A site made of strands next to helices poses a mixed chemical problem: a binder has to cover hydrophobic side chains while leaving nearby charges and backbone groups with partners or with water. The target here was a bacterial addiction module toxin of the RelE/StbE family, and the binder was a 118-residue nanobody (VHH).

Target sequence: MNYSIIFSKKALKQLKKLDKYTASLITGWLRKNIEGCTDPRQYGKGLTSNRSGEWRYRVGNYRVIAEIKDEQVIVLVVAIGHRSNIYEKQ

Starting nanobody: QWQLVESGGGLVQAGGSLRLSCTASGFTFSDYAMGWYRQTAGNEREWVAFIQDVVGAFYADSVKGRFTISRDNAKNTVYLQMNSLKPEDTAVYYCAALYGDDPSLLHWGQGTPVTVSS

Co-folded model of the target and the binder:
Amino acid sequence: MNYSIIFSKKALKQLKKLDKYTASLITGWLRKNIEGCTDPRQYGKGLTSNRSGEWRYRVGNYRVIAEIKDEQVIVLVVAIGHRSNIYEKQ
Amino acid sequence: QWQLVESGGGLVQAGGSLRLSCTASGFTFSDYAMGWYRQTAGNEREWVAFIQDVVGAFYADSVKGRFTISRDNAKNTVYLQMNSLKPEDTAVYYCAALYGDDPSLLHWGQGTPVTVSS
């Protein structure tokens, strides 16, 4: 079962604000590791506090917050940001 | 009212090509991720490809390099160019529209059958 990657409108806006090199690193990592994968939880870590049900991937100093929708076989990217600015306790 | 209408399916020999089309109506086409799923008899549906403006297309590993998804927002149409077809590509192909801010709102077409003979 192969997962697709979809970006929310919020995540697309965040991606557009990044310089092109950083945006390419993030999308490139997702294409290499998550696009078409059978286990989207193989990488990253589940979030347990007030973002329960969300998954976090690490791409350099950036974080990709996703919702893994198993029924639709979708990894929905809901937020992207630098580790210091994302809604995540580090 | 929301409609997705697929066309372009049929019977083709292995190694051949088909181009599927899906025309949408009743919503703002450019706001949606558009894509294709496929389903063989007795099996779960399988994601094939999605396309979003800005980020581009994403493909299942089984079709990378053989299938190309594209969209024409002026015509409210998404296409799937399927090249180098294999018997395992035989399925009913469904157009899908996903509202990017509400992923639970996945809309389907009626499907177009594709048969690839060896």
């Amino acid at each position: 079962m192969n997962y697709s990657i979809i970006f929310s409108k919020k995540a697309l806006k965040q991606l557009k604000k990044l310089d092109k090199y950083t945006a390419s690193l993030i999308t490139g990592w997702l294409r290499k590791n998550i696009e078409g994968c059978t286990d989207p939880r193989q990488y990253g870590k589940g979030l347990t506090s007030n973002r329960s049900g969300e998954w976090r991937y690490r791409v350099g100093n950036y974080r990709v917050i996703a919702e893994i929708k198993d029924e639709q076989v979708i990894v929905l990217v809901v937020a992207i940001g630098h580790r210091s600015n994302i809604y995540e306790k580090q | 009212q929301w409609q997705l209408v697929e066309s372009g399916g049929g019977l083709v020999q292995a190694g051949g090509s088909l181009r599927l089309s899906c025309t949408a109506s009743g919503f703002t086409f450019s706001d949606y991720a558009m894509g294709w799923y496929r389903q063989t008899a007795g099996n779960e549906r399988e994601w094939v490809a999605f396309i979003q403006d800005v980020v581009g297309a994403f493909y299942a590993d089984s079709v990378k390099g053989r299938f190309t998804i594209s969209r024409d927002n002026a015509k409210n149409t998404v296409y799937l160019q399927m090249n180098s077809l294999k018997p395992e590509d035989t399925a009913v192909y469904y157009c899908a529209a996903l509202y990017g801010d509400d992923p639970s709102l996945l809309h389907w077409g009626q499907g177009t059958p594709v048969t690839v003979s060896s």

All structures and outcomes were computed, so each verdict reflects a predicted interface score and no measured affinity. Residues are numbered sequentially along each chain, without an antibody numbering scheme. Every edit was made in the nanobody, on the current lead, meaning the best design up to that point.

## Mutant 1: G56->F

G56->F put an aromatic ring on a CDR2 glycine, whose contacts were unknown because the starting design could not be placed reliably on the target. The mutant was inferior by the score. Its placement was uncertain too, though the loss of glycine's backbone freedom may have mattered.

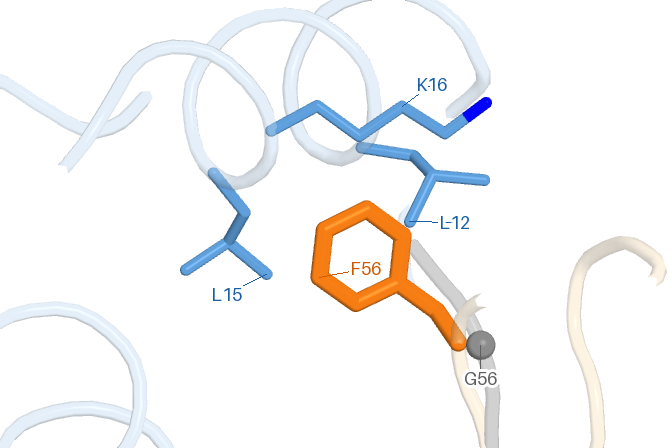
G56->F near target L12, L15 and K16, with the old binder laid onto the new pose, the old residue gray, the new side chain orange and target residues blue. Only one of the repeated predictions is pictured each time, with dashes for its possible hydrogen bonds; the text goes by what most predictions agree on, which may be fewer bonds.

## Mutant 2: V55->I and Y99->G

V55->I lengthened a branched side chain in CDR2, while Y99->G removed a ring from CDR3. The result was expected to be a weaker binder than the start. No dependable pose emerged, and the effects of the two edits could not be separated.

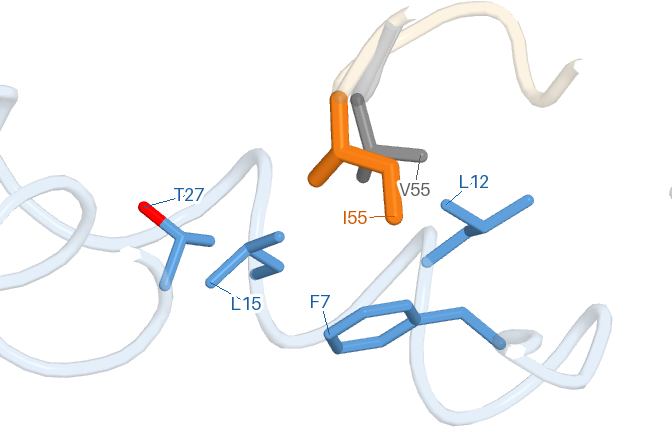
V55->I with target F7, L12, L15 and T27.

## Mutant 3: F50->Y and Y99->R

F50->Y added a hydroxyl in CDR2, and Y99->R brought a positive charge into CDR3. By the score, this pair was inferior. Either group can be costly to bury, but the model was too uncertain to show whether that happened.

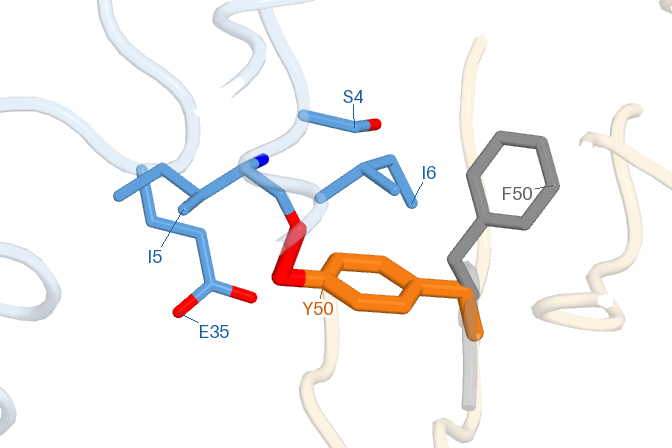
F50->Y beside target S4, I5, I6 and E35.

## Mutant 4: F58->N

F58->N exchanged a CDR2 aromatic ring for a small polar amide. Weaker binding was expected. Lost hydrophobic surface was a possible cause, although there were no trustworthy contacts to support it.

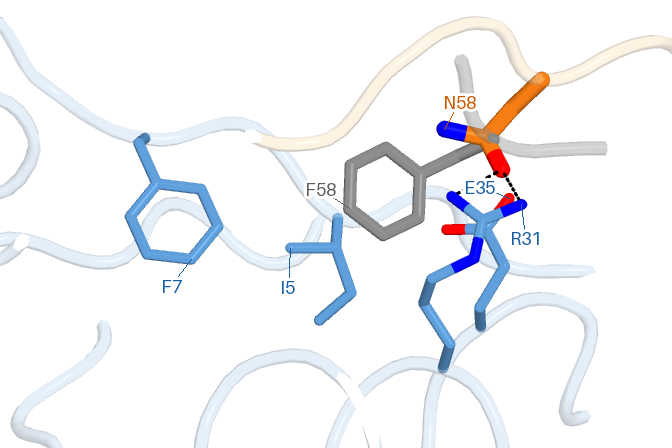
F58->N with target I5, F7, R31 and E35.

## Mutant 5: D101->K

D101->K turned a negative charge in CDR3 into a positive one on a longer side chain. The mutant scored as inferior to the start. With its pose unresolved, the effect could not be traced to any charge on the target.

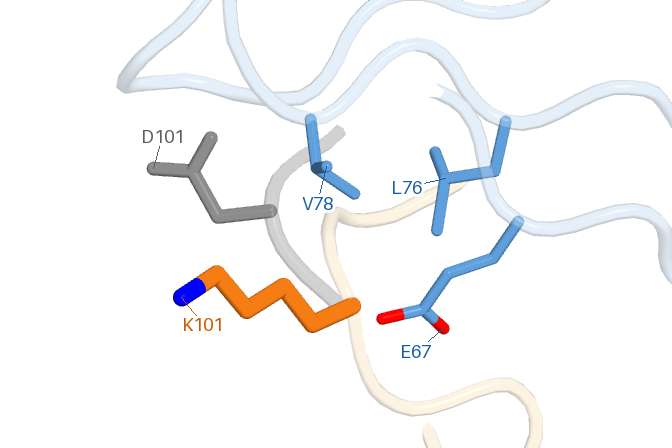
D101->K near target E67, L76 and V78, with the old binder laid onto the new pose.

## Mutant 6: D31->Q and F58->Y

D31->Q removed a charge from CDR1, and F58->Y gave the CDR2 ring a hydroxyl. Together they were expected to make a weaker binder. The complex remained ill defined and offered no explanation.

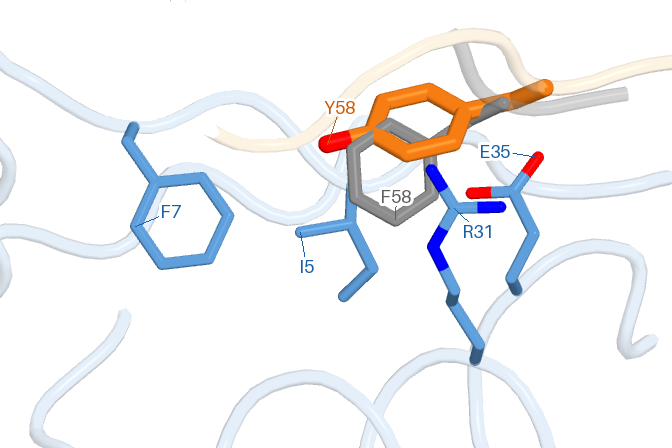
F58->Y among target I5, F7, R31 and E35.

## Mutant 7: A33->L and P103->N

A33->L enlarged a small CDR1 residue, and P103->N replaced a rigid CDR3 proline with a polar residue. The combination was inferior by the score. Crowding or a looser loop was conceivable, but no reliable pose was available to check either idea.

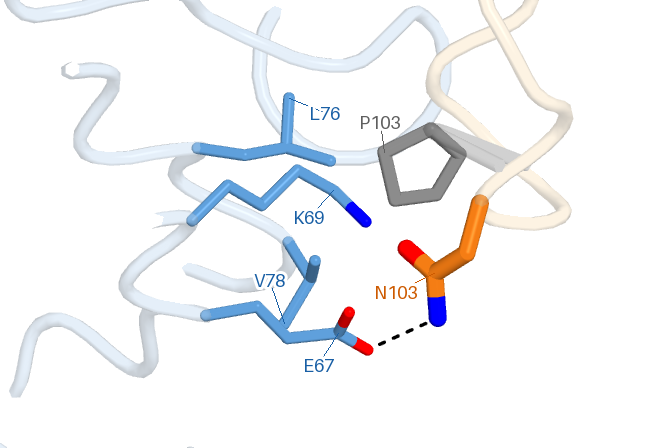
P103->N near target E67, K69, L76 and V78, with the old binder superimposed on the new pose.

## Mutant 8: V55->F

V55->F replaced the compact CDR2 valine with a large ring. This mutant was expected to bind more weakly than the start. The ring may have needed more room than it had, although the uncertain placement left that a guess.

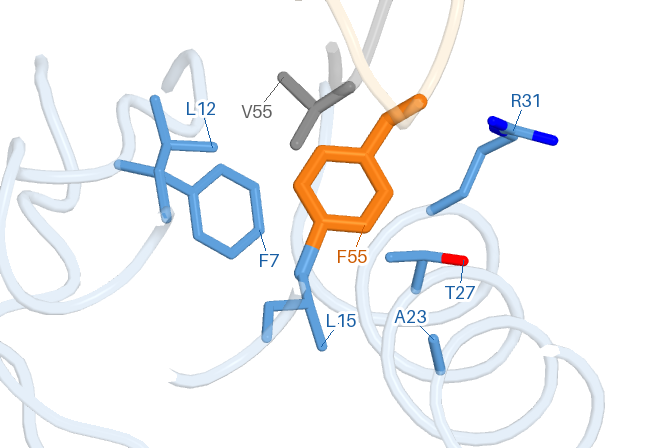
V55->F with target F7, L12, L15, A23, T27 and R31.

## Mutant 9: A57->P

A57->P introduced a proline into CDR2. The score marked it as inferior, again without a credible pose. Proline restricts the backbone and lacks an amide hydrogen to donate, and either property could have been responsible.

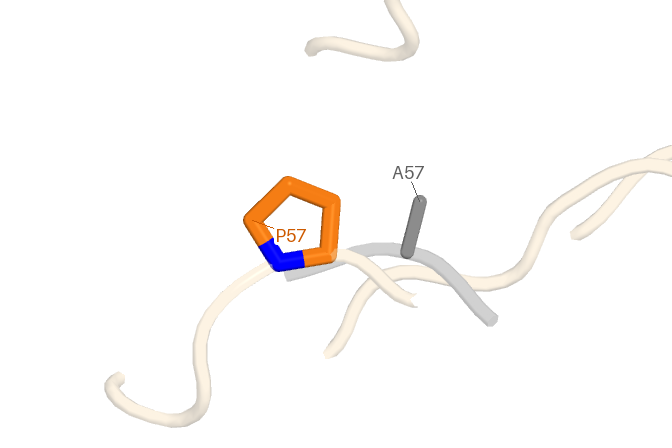
A57->P, with no target residue close enough to be drawn.

## Mutant 10: L98->V

L98->V shortened a hydrophobic CDR3 residue whose contacts in the start were unknown. The mutant was far superior by the score and became the current lead.

The nanobody now had a well-defined pose, with its CDR2 residues Q52, V55 and F58 gathered around target F7. V98 itself only grazed target I74, too little to explain so large a gain. A shorter, beta-branched side chain may instead have helped CDR3 take a shape that suited the site.

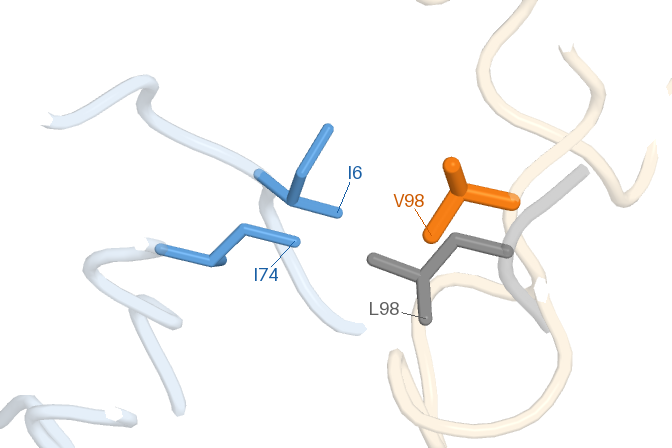
L98->V beside target I6 and I74.

## Mutant 11: Q52->S

Q52->S shortened a CDR2 glutamine that lay against target I6 and F7 and formed a hydrogen bond with the F7 backbone. A far weaker binder than the current lead was expected. The pose became unreliable, probably because serine, although polar, could neither reach that backbone nor cover the same surface.

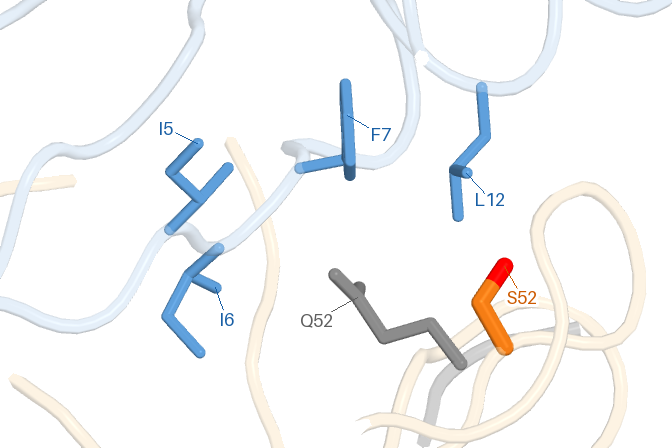
Q52->S with target I5, I6, F7 and L12.

## Mutant 12: F58->Y and G100->D

F58->Y altered a ring that rested against target I5, F7, R31 and E35. G100->D put a charge on a CDR3 glycine that lightly touched target I6, F7, S8 and L76. This mutant was far inferior by the score and could no longer be placed with confidence. Both edits added polar groups near hydrophobic surface, where shedding water may have been costly, but neither could be blamed alone.

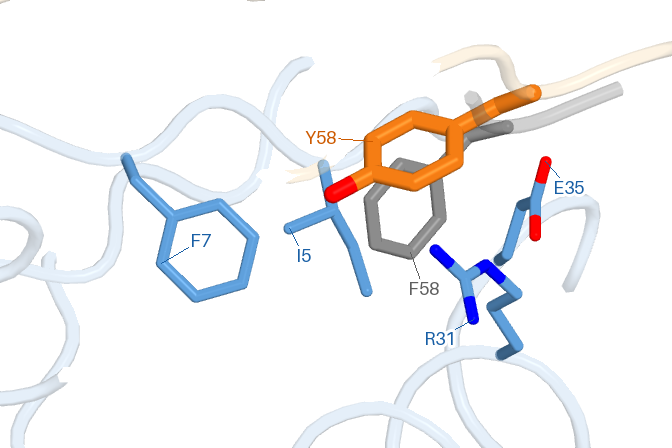
F58->Y beside target I5, F7, R31 and E35.

## Mutant 13: V55->M

V55->M lengthened a residue that packed against target F7 and L12 while its backbone formed a hydrogen bond with target R31. Binding was expected to be far weaker, and the defined pose disappeared. Together with the phenylalanine mutant, and less directly the isoleucine one, this suggested little room for anything larger than valine.

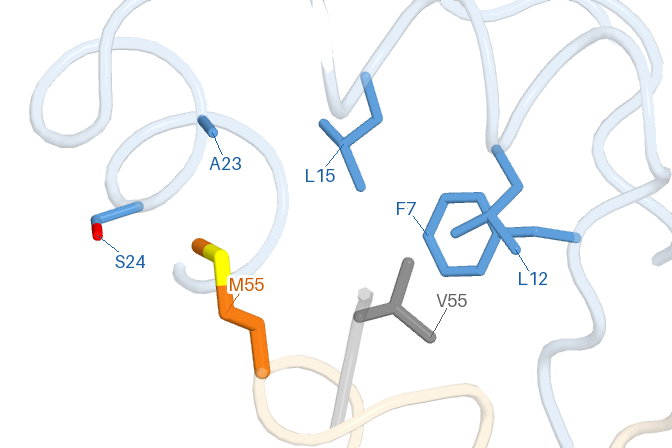
V55->M among target F7, L12, L15, A23 and S24.

## Mutant 14: G100->W

G100->W placed the largest side chain where glycine had skimmed target I6, F7, S8 and L76. The score was essentially unchanged, and the current lead was kept.

W100 packed against target S8, K9 and L12. Elsewhere, binder D31 lost its salt bridge to target K9, binder D101 its packing on the same lysine, and binder K64 its packing on target E35. The gains and losses may have roughly cancelled.

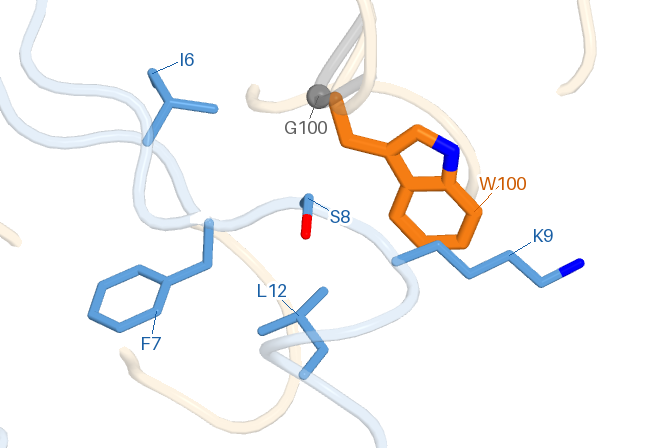
G100->W with target I6, F7, S8, K9 and L12.

## Mutant 15: G100->A

G100->A added only a methyl group to the same lightly engaged glycine. This mutant was superior by the score and became the current lead, retaining V98.

A100 kept the faint contacts with target I6, F7, S8 and L76 and added one with K9, while binder V98 gained packing against target I6. Alanine may have steadied the loop without displacing its neighbours.

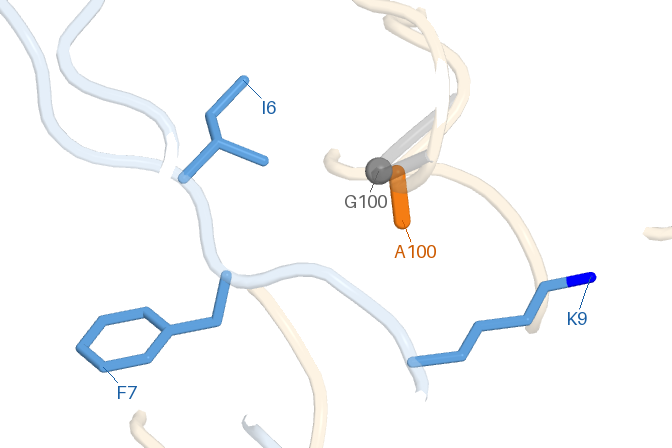
G100->A beside target I6, F7 and K9.

## Mutant 16: A100->H and L106->Q

A100->H put a polar ring in place of the alanine that brushed target I6, F7, S8, K9 and L76. L106->Q changed a CDR3 leucine with no consistent target contact. Expected to be a far stronger binder, this mutant took over as the current lead with both edits.

H100 settled against target S8 and K9, and Q106 made light contact with target Q72 and I74. Binder V55 gained packing on target L15, whereas binder V54 lost its packing on target L12, and binder D31 lost both packing and its salt bridge with target K9. Histidine may have suited this polar patch, and glutamine a partly exposed position, but their shares of the gain were unknown.

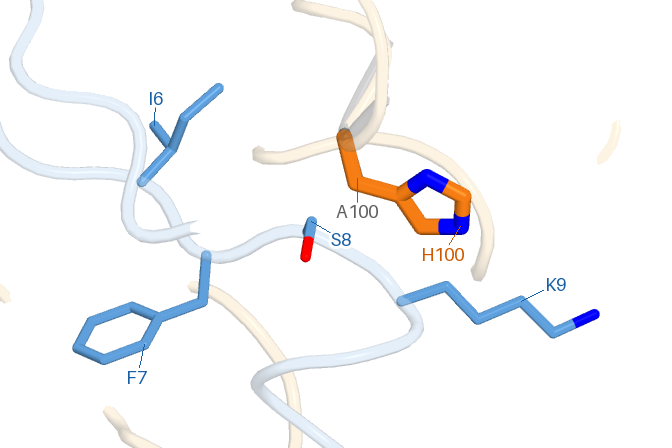
A100->H with target I6, F7, S8 and K9.

## Mutant 17: Q52->Y and V98->I

Q52->Y replaced the glutamine that contacted target I6 and F7 and bonded to the F7 backbone. V98->I enlarged a valine that, in the current lead, only grazed target I6 and I74. The pair was far inferior by the score and was not kept.

Y52 formed a hydrogen bond with the backbone of target I5 and lay against F7 and L12, while I98 packed against target I6 and I74. Binder D31 regained its salt bridge with target K9, and binder Y37 and H100 gained hydrogen bonds to target S4 and the F7 backbone, respectively. However, binder A33, W47 and K64 lost their packing on target I6, Y3 and E35, in that order. The added bulk may have shifted the nanobody in a way that the new contacts could not offset, though neither edit was tested alone.

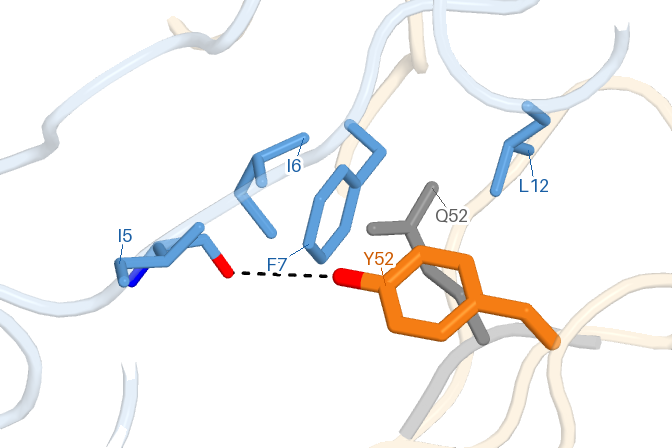
Q52->Y among target I5, I6, F7 and L12.

## What the predictions favored

The best design was mutant 16, which carried L98->V, G100->H and L106->Q relative to the start and was far superior to it by the score.

Final nanobody: QWQLVESGGGLVQAGGSLRLSCTASGFTFSDYAMGWYRQTAGNEREWVAFIQDVVGAFYADSVKGRFTISRDNAKNTVYLQMNSLKPEDTAVYYCAAVYHDDPSLQHWGQGTPVTVSS

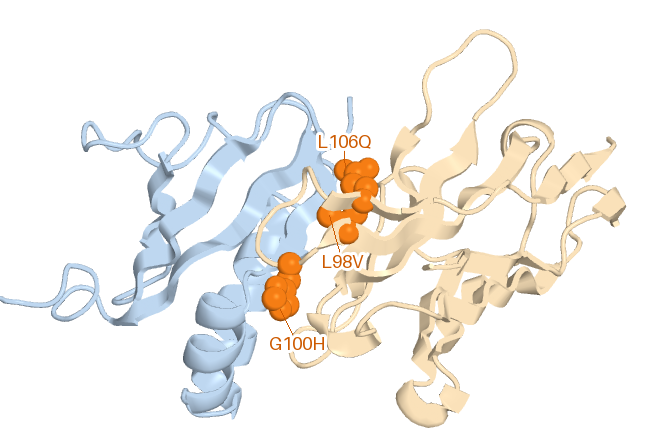
The final complex, with the target pale blue, the binder pale orange and the side chains that differ from the start as orange spheres.

CDR2 carried much of this confidently predicted interface. The predictions favored aromatic cover for the target strand, with binder F50 on target S4 and I6, framework W47 on target Y3 and S4, and binder F58 spanning target I5, F7, R31 and E35. They also favored a glutamine at binder position 52, long enough to reach the target F7 backbone, and a compact valine at 55 against target F7, L12 and L15. Binder A33 and P103 added to the cover of target I6, with P103 also meeting target K69, I74 and L76.

The surrounding charges had partners too. The backbones of binder V55 and A57 formed hydrogen bonds with target R31, and binder V54 lay against target K16. Target E35 engaged the backbone of binder Y59 and formed a salt bridge with framework K64, while binder D101 bonded to the backbone of target K9.

In CDR3, the predictions favored valine at 98, the clearest gain from a single edit despite its light contacts, and histidine at 100 together with glutamine at 106. They argued against larger side chains at 55, serine at 52, phenylalanine at 56, proline at 57, asparagine at 58 and lysine at 101. They also gave no reason to add bulk merely to make more contacts, since neither tryptophan at 100 nor the enlarged pair at 52 and 98 improved the score.